# What does LppN want from a minibinder?

A tryptophan sits on the surface of the actinomycete lipoprotein LppN, between a proline-containing loop and a strand that runs into an aspartate-rich stretch. The starting design, a 65-residue minibinder, pairs its own first strand with that target strand and lays a helix alongside. All structures here are computed, and so is every verdict on whether binding rises, falls or holds; nothing is measured.

Target sequence: MTAAPARQPRSVKWVDLQPGDCLAEPPPSDPAVVLVSVVDCAGPHHAEAYLRAPIPVNAALDDVATRECAAGLAHYTGATPAAGTYTATYLIDSDQDRTADNPYPSTVICLLQAADAQVMSGSARR

Starting binder sequence: QISSPDFDRLSEAEKAAVRELFRRYAAVSSAPHVKVRFLISGENYVFAYDRDRDEGRLDRAPDLR

Backbone model:
Amino acid sequence: MTAAPARQPRSVKWVDLQPGDCLAEPPPSDPAVVLVSVVDCAGPHHAEAYLRAPIPVNAALDDVATRECAAGLAHYTGATPAAGTYTATYLIDSDQDRTADNPYPSTVICLLQAADAQVMSGSARR
Amino acid sequence: QISSPDFDRLSEAEKAAVRELFRRYAAVSSAPHVKVRFLISGENYVFAYDRDRDEGRLDRAPDLR
């Protein structure tokens, strides 16, 4: 049985990240950065997207995002929160216009990193 | 607290909307960094909050969507 070939790196807009996507570099904090590099999870990577979840209209975005990403992390990795193996951050993709009264749902995209900020290899998926 | 050219060019009503977003994340977020894509007057923006510095940044992001 031959090993599957490594997937080629690809540039992805961060709003399009999908569960299972491994990022070559830590999630960029700069709001001007649009593209991230998605790489094979078997190789070195610094983050992994693990959940996309809808946030209902009029929900408190930060509260829902925090709760969904915490619950999703335990589910995805099988690790307990007390173990402290991973940290989570989130990105929010919203069509809500903040100057209009348009109630649009949002999407949270949850990303995990090693708690010690070290490079990872292998997917964190259980 | 919010220091960026794209914020400075907004109208006062648009600035007020961004300041409300900043206040919500400053008051309740536990994440060290948060990014949010949203619309202001029909245009794409990204707001980024840095909890350690208590700072917000706003950039227009016409290519994100």

Each trial mutates the parent sequence, meaning the best design so far. Mutated residues always belong to the binder, and the residues they contact belong to the target.

## The paired strand and its surroundings

Is L39N with V46L an upgrade over the parent sequence, where Leu39 rests on target Asp95 and Asp97, and Val46 on Trp14 and Pro31?

No, it is a large predicted downgrade. Asn39 keeps the backbone pairing but leaves Asp95, while Leu46 touches the same partners as valine. Lost nonpolar packing at 39 or crowding at 46 could be responsible.

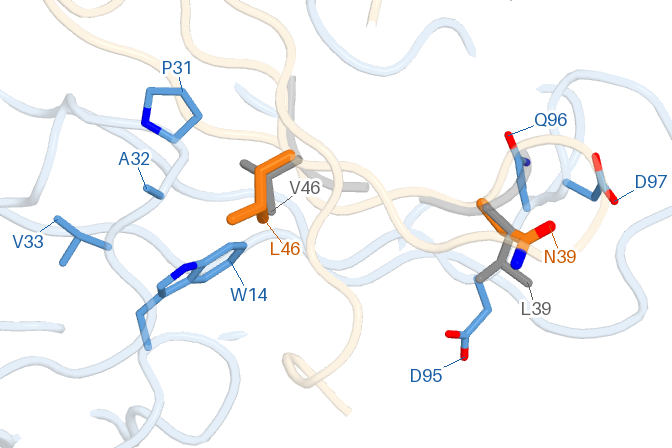
L39N and V46L near target Trp14, Pro31, Asp95 and Asp97, with old side chains gray, new ones orange and target residues blue. In every panel, a dashed line is a polar contact in that particular model; the discussion ignores those that don't recur across predictions.

Binder Glu14 lies against target Thr99, and Phe38 against Arg98. Are E14K and F38Y worth making?

Probably not; binding is predicted to fall. Both new residues keep those partners, although binder Ala17 loses touch with Arg98. Lysine may be unwelcome near that arginine, or the tyrosine hydroxyl may fit poorly.

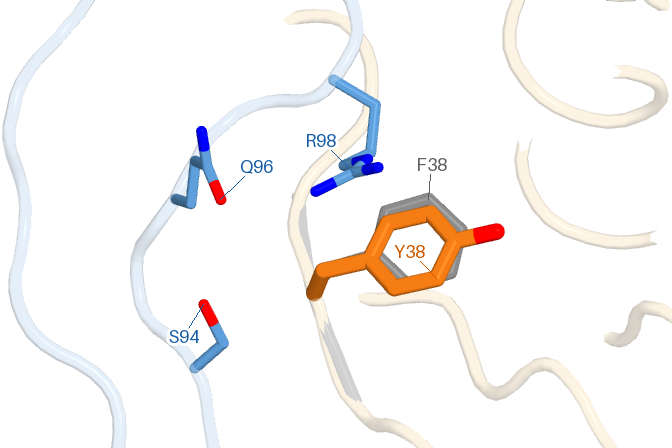
F38Y beside target Ser94, Gln96 and Arg98.

Binder Ser41 hydrogen-bonds through its backbone to target Asp97 and Thr99. True or false: S41G leaves predicted binding about the same?

True, the two come out about equal. Glycine makes the same bonds, which need no side chain. The parent sequence keeps serine.

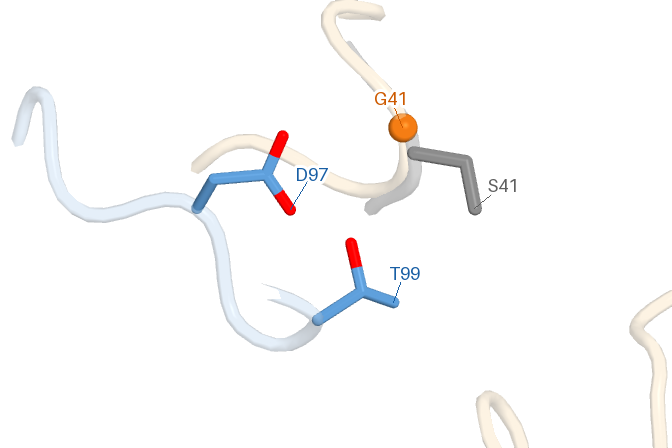
S41G beside target Asp97 and Thr99.

Would A17I, R37D, D59N and D63E together be an improvement? Binder Arg37 forms salt bridges with target Asp93 and Asp95, Ala17 touches Arg98, Asp59 meets Pro31 and Ala32, and the Asp63 backbone bonds to Lys13.

No, the prediction is a step backward. Asp37 preserves the strand pairing but gives up the salt bridges and puts a negative charge beside Asp93. That repulsion is a likely cause, though the other mutations may contribute.

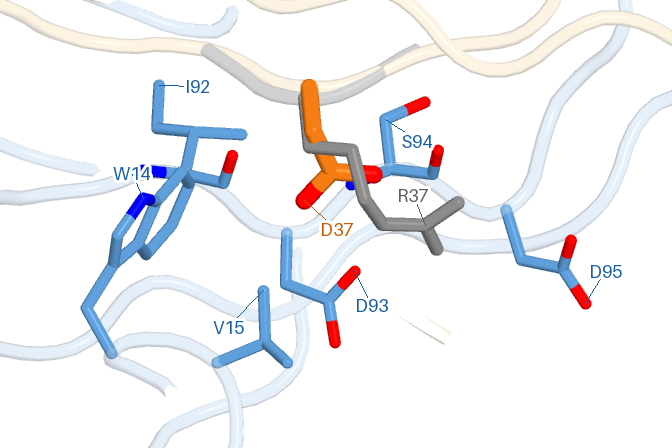
R37D among target Trp14, Asp93 and Asp95.

Is F38D with I40Y an upgrade, given that binder Phe38 leans on target Arg98 while Ile40 only grazes Asp97 and Thr99?

No, it is a steep downgrade in predicted binding. The binder takes a different pose, with Tyr40 against target Gly122 and Ser123 and Asp38 just reaching Ser121. Replacing an aromatic ring with a small charged group may remove support for the original arrangement.

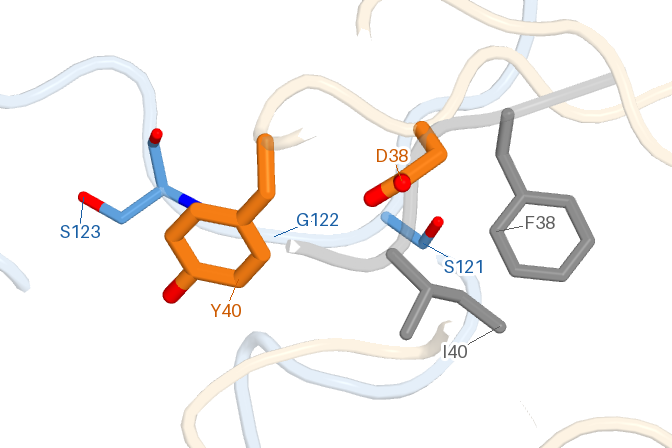
I40Y and F38D near target Ser121, Gly122 and Ser123, with the parent binder overlaid on the variant.

What about R37V and D59V, which replace the arginine bridging target Asp93 and Asp95 and the aspartate on Pro31 and Ala32? Are they worth it?

Probably not; weaker binding is expected. The valines retain the packing, but Val37 cannot form salt bridges. Since no repulsion is introduced, losing the attraction may be costly in itself, although D59V could share the blame.

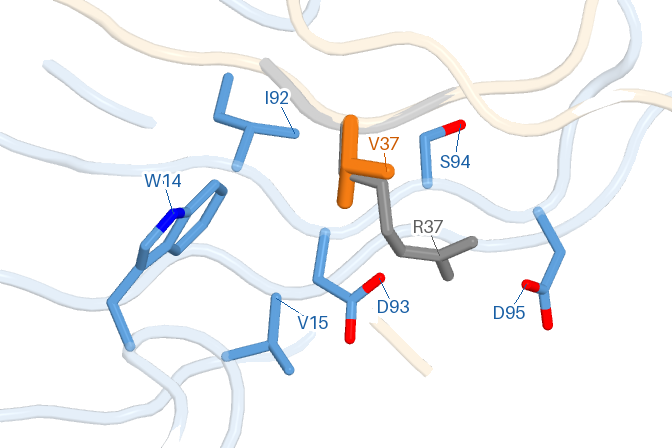
R37V beside target Trp14, Asp93 and Asp95.

Binder Tyr25 touches target Asp62 and Tyr90, Lys35 lies on Trp14 and Leu91, and Arg37 and Arg65 pair with the acidic cluster of Asp16, Asp93 and Asp95. Is it true that Y25F, K35E, R37E and R65E together preserve binding?

False; the variant is predicted to bind far worse. It cannot be placed reliably on the target, so its contacts are unknown. Turning these positive charges negative against an acidic surface plausibly disrupts docking.

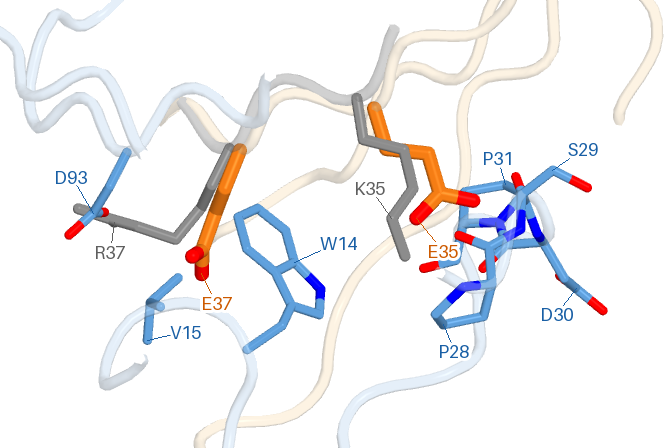
R37E and K35E, overlaid on the parent pose, near target Trp14, Asp30 and Asp93.

## Around the tryptophan and along the strand

Binder Lys35 lies along target Trp14 and Leu91 and hydrogen-bonds to the backbone of Pro28, Asp30 and Val33. Would K35L improve on the parent sequence?

Yes, an improvement is predicted, and K35L is carried forward. Leucine gives up those hydrogen bonds but keeps the packing and the backbone pairing with target Ile92, and it also nestles against Pro28 and Ser29. This pocket seems to prefer a nonpolar occupant, perhaps because lysine's bonds do not repay the cost of taking its charge out of water.

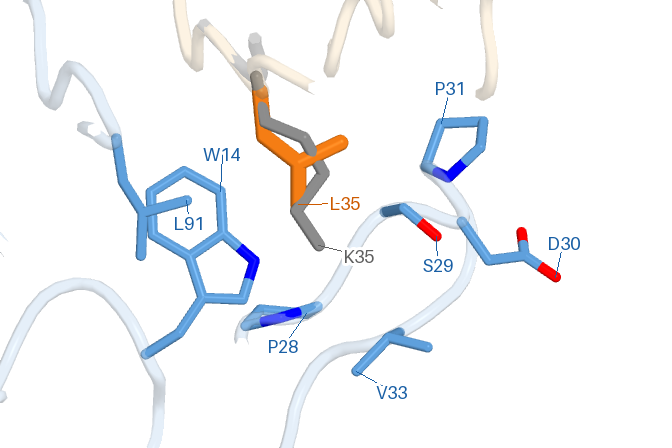
K35L among target Trp14, Pro28, Ser29 and Leu91.

Is the combination of V28M, S30D, A31L and R37K an upgrade? Binder Val28 and Ser30 brush target Asp62 and Thr66 respectively, Ala31 meets Tyr90, and Arg37 bridges Asp93 and Asp95.

No, it is a computed downgrade. Met28 settles on Asp62, Leu31 adds Thr89 and Lys37 keeps the salt bridges, while Asp30 finds no lasting partner. Binder Arg65 loses its hold on target Val15 and Asp16, which may matter, but the contacts single out no mutation.

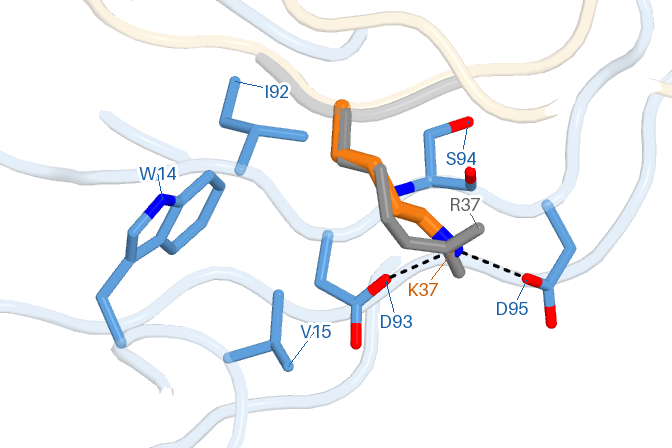
R37K beside target Trp14, Asp93 and Asp95.

With binder Leu35 in the pocket by target Trp14 and Phe38 against Arg98, are L35R and F38Y worth trying?

Probably not; binding is predicted to fall sharply. Arg35 recovers the loop hydrogen bonds that lysine makes but loses the packing on Pro28 and Ser29, and Tyr38 stays on Arg98. Returning a charge to the pocket probably hurts, though F38Y also appears in an earlier losing pair.

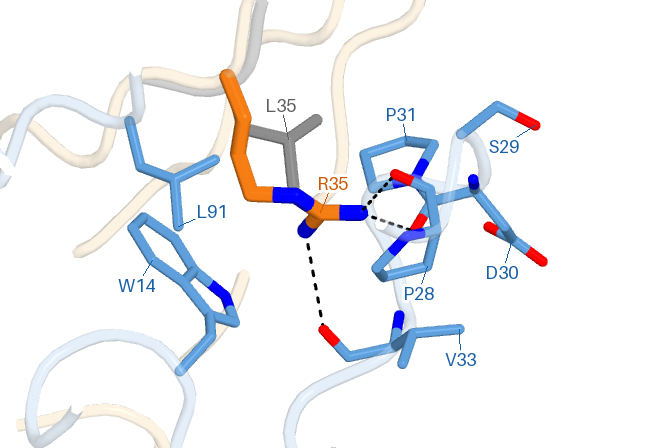
L35R among target Trp14, Pro28, Asp30 and Val33.

## The binder's helix and the flanking loops

Binder Val28 only skims target Asp62, as Ile40 does Asp97 and Thr99. True or false: a variant with V28S and I40L binds about as well as the parent sequence?

False; it is predicted to bind better, and both mutations are kept. Leu40 now sits against Thr99, while Ser28 remains at the fringe of Asp62. Leucine's different branching may fit this spot better, but the serine's share is unknown.

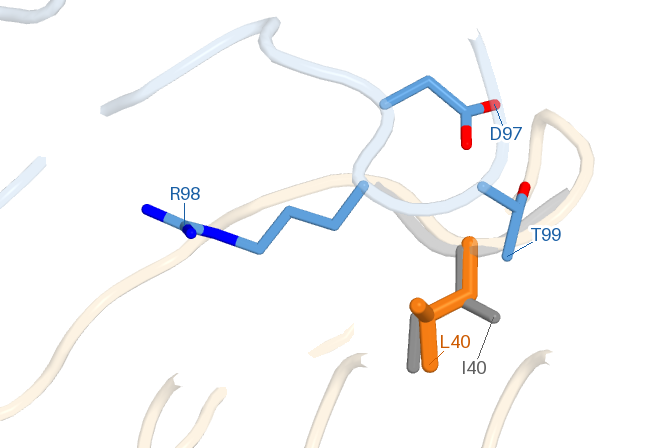
I40L beside target Asp97, Arg98 and Thr99.

Would R24E, Y25W, A31V and D59A be an improvement? Binder Arg24 has no stable partner, Tyr25 touches target Asp62 and hydrogen-bonds to Tyr90, Ala31 grazes Asp62, Thr89 and Tyr90, and Asp59 rests on Pro31 and Ala32.

Yes, modelled binding improves, and all four join the parent sequence. Glu24 bonds to the backbone of target Leu61, and Trp25 reaches Leu61 while keeping tyrosine's contacts. Val31 fits against Thr89 and Tyr90, and Ala59 retains Pro31. Fuller coverage of this patch probably helps, although no mutation can be credited alone.

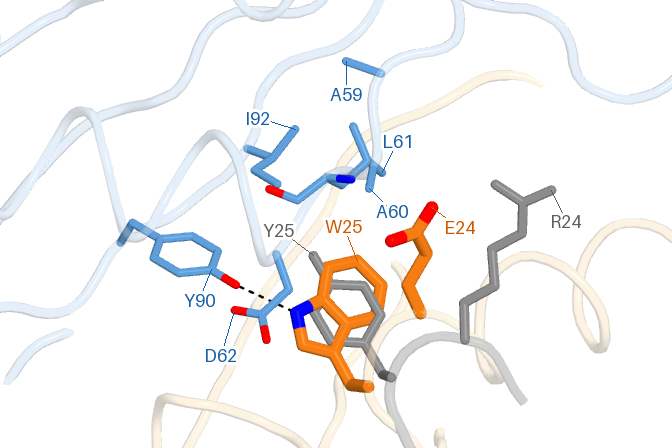
Y25W and R24E near target Leu61, Asp62 and Tyr90.

Is the set E14D, E24K, L40F and R65M an upgrade? Binder Glu14 and Leu40 touch target Thr99, Glu24 holds Leu61, and Arg65 forms salt bridges with Asp16 and Asp93.

No, a large downgrade is predicted. Met65 trades the salt bridges for a backbone bond to target Lys13, Lys24 lets go of Leu61, and Asp14 hardly reaches Thr99. Phe40 adds contact with Arg98, but the polar losses seem to outweigh any benefit.

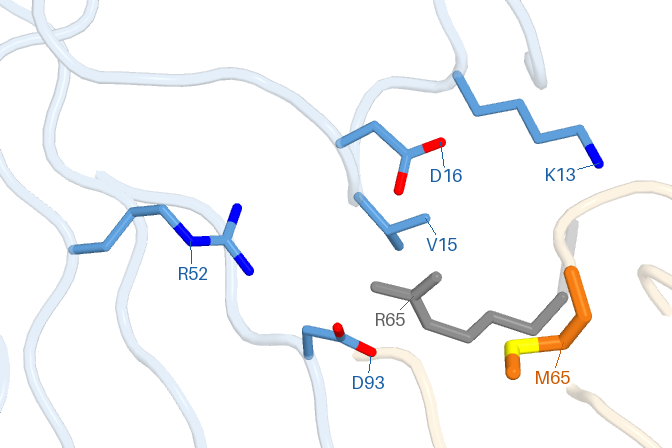
R65M near target Lys13, Asp16 and Asp93.

Binder Ala17 sits against target Arg98, and Ala48 against Pro31. Is it worth making A17D and A48W?

Probably not; a large drop in binding is expected. Asp17 stays on Arg98 and Trp48 adds a hydrogen bond to the Ser29 backbone, but binder Glu24 abandons Leu61 for Arg98, and Glu14 leaves Thr99. The alanines may occupy tight spaces where larger groups displace their neighbors.

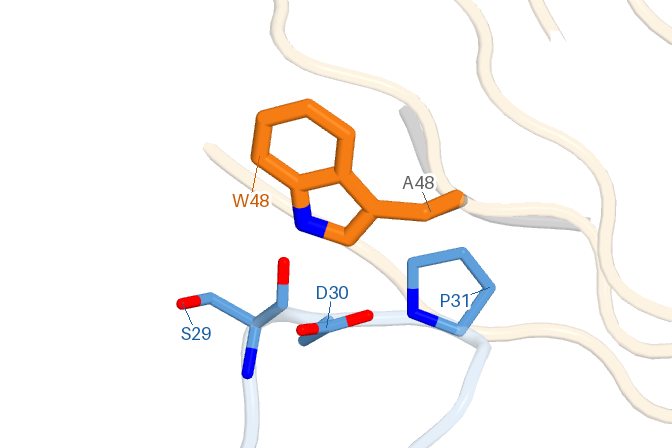
A48W beside target Ser29, Asp30 and Pro31.

True or false: A17L and E24D, changing the alanine on target Arg98 and the glutamate on Leu61, make little difference to binding?

False; the variant is predicted to bind worse. Asp24 has no lasting contact, probably because it is too short to reach Leu61. Leu17 touches Arg98 and Thr99, but binder Leu21 and Glu14 lose those respective partners, which suggests crowding.

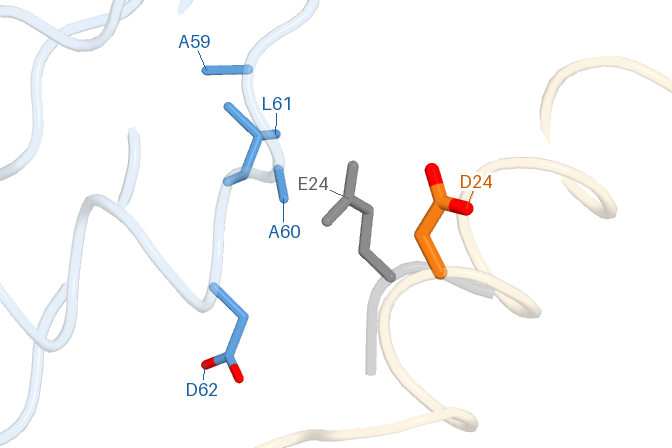
E24D near target Ala60, Leu61 and Asp62.

## The tryptophan pocket and the Tyr90 patch

Would E24R, L35D, R53G and A61T improve on the parent sequence? Binder Glu24 bonds to target Leu61 and Leu35 fills the Trp14 pocket, while Arg53 and Ala61 make no regular contact.

No, they are a predicted step backward. Asp35 keeps its backbone pairing and touches Ser29, but loses Trp14, Pro28 and Leu91. Arg24 leaves Leu61, and the other two add almost nothing. An acid likely suits the nonpolar pocket poorly.

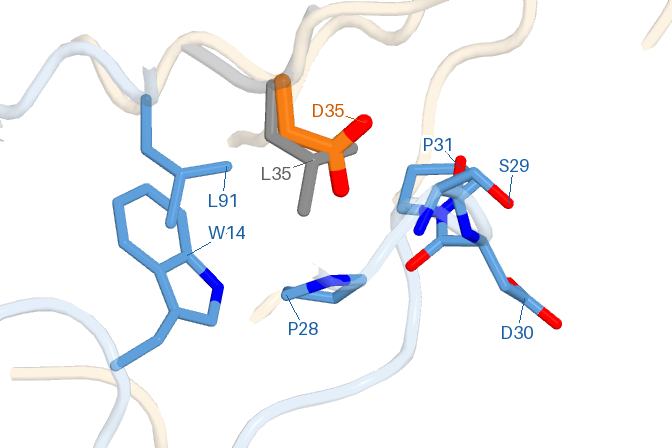
L35D among target Trp14, Pro28, Ser29 and Leu91.

Is V31Y with L35N an upgrade, when Val31 covers target Thr89 and Tyr90 and Leu35 contacts Trp14, Pro28, Ser29 and Leu91?

No, it is a downgrade in computed binding. Tyr31 spreads onto target Thr66 and Ala88, but Asn35 loses Trp14 and Pro28. Even an uncharged polar group seems a poor substitute for leucine, though the tyrosine's effect cannot be separated.

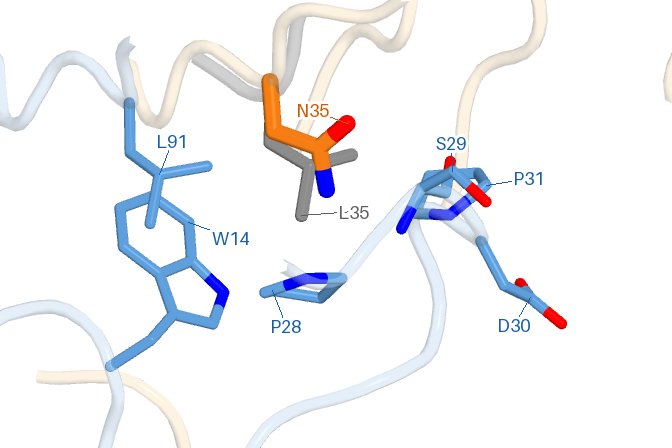
L35N among target Trp14, Pro28, Ser29 and Leu91.

Is V31M alone worth it, replacing the valine on target Thr89 and Tyr90?

Not for binding; no change is expected, and valine stays. Met31 keeps Tyr90 but loses Thr89. Binder Ser30 gives up its hydrogen bonds to target Asp62 and Thr66, while binder Ser29 picks up Asp62, so the loop may compensate by shifting.

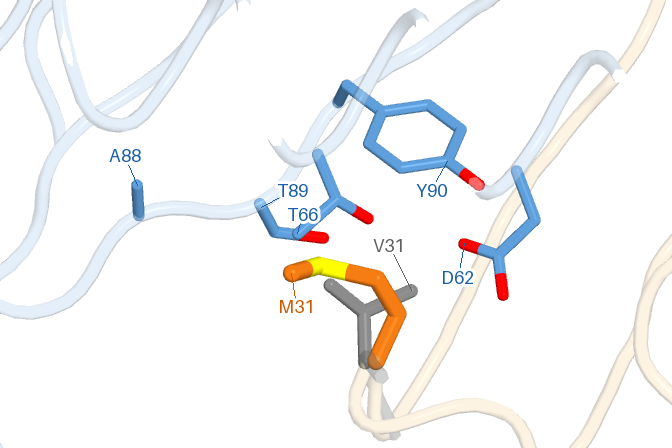
V31M near target Asp62, Thr89 and Tyr90.

## The whole interface

The best design overall carries R24E, Y25W, V28S, A31V, K35L, I40L and D59A. It is predicted to bind far better than the starting design, with a confidently modelled interface.

Final binder sequence: QISSPDFDRLSEAEKAAVRELFREWAASSSVPHVLVRFLLSGENYVFAYDRDRDEGRLARAPDLR

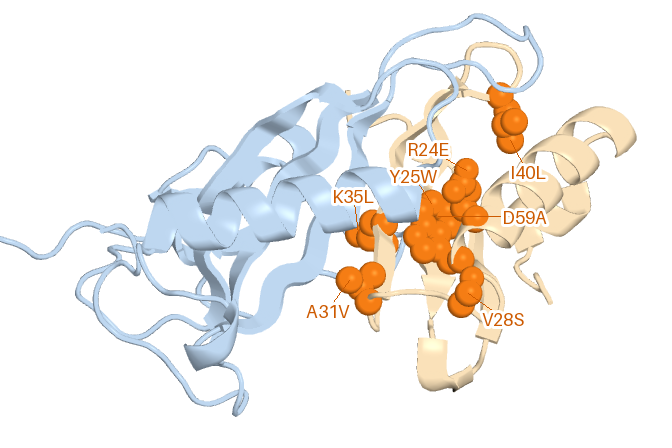
The final complex, with the target pale blue, the binder pale orange and side chains that differ from the start as orange spheres.

So what does LppN want? The predictions favor a binder strand whose positions 35, 37 and 39 pair with the target backbone from Ile92 to Arg98. The clearest side-chain preference, supported by a single mutation, is for nonpolar leucine at 35, beside target Trp14.

The rest is inferred mostly from combined mutations. The predictions favor arginines at binder positions 37 and 65 facing the target's aspartates, and Phe38, Leu39 and Leu40 along the target loop from Asp95 to Thr99. On the binder's helix, they favor the reach of Glu24 and the broad ring of Trp25 against target Leu61. Small side chains appear to suit binder positions 17 and 48, while 31 accepts valine or methionine and 41 serine or glycine.

They disfavor charged or polar groups at binder position 35, acids facing the aspartate cluster, polar replacements at 38 and 39, and extra bulk that adds contacts while displacing existing ones.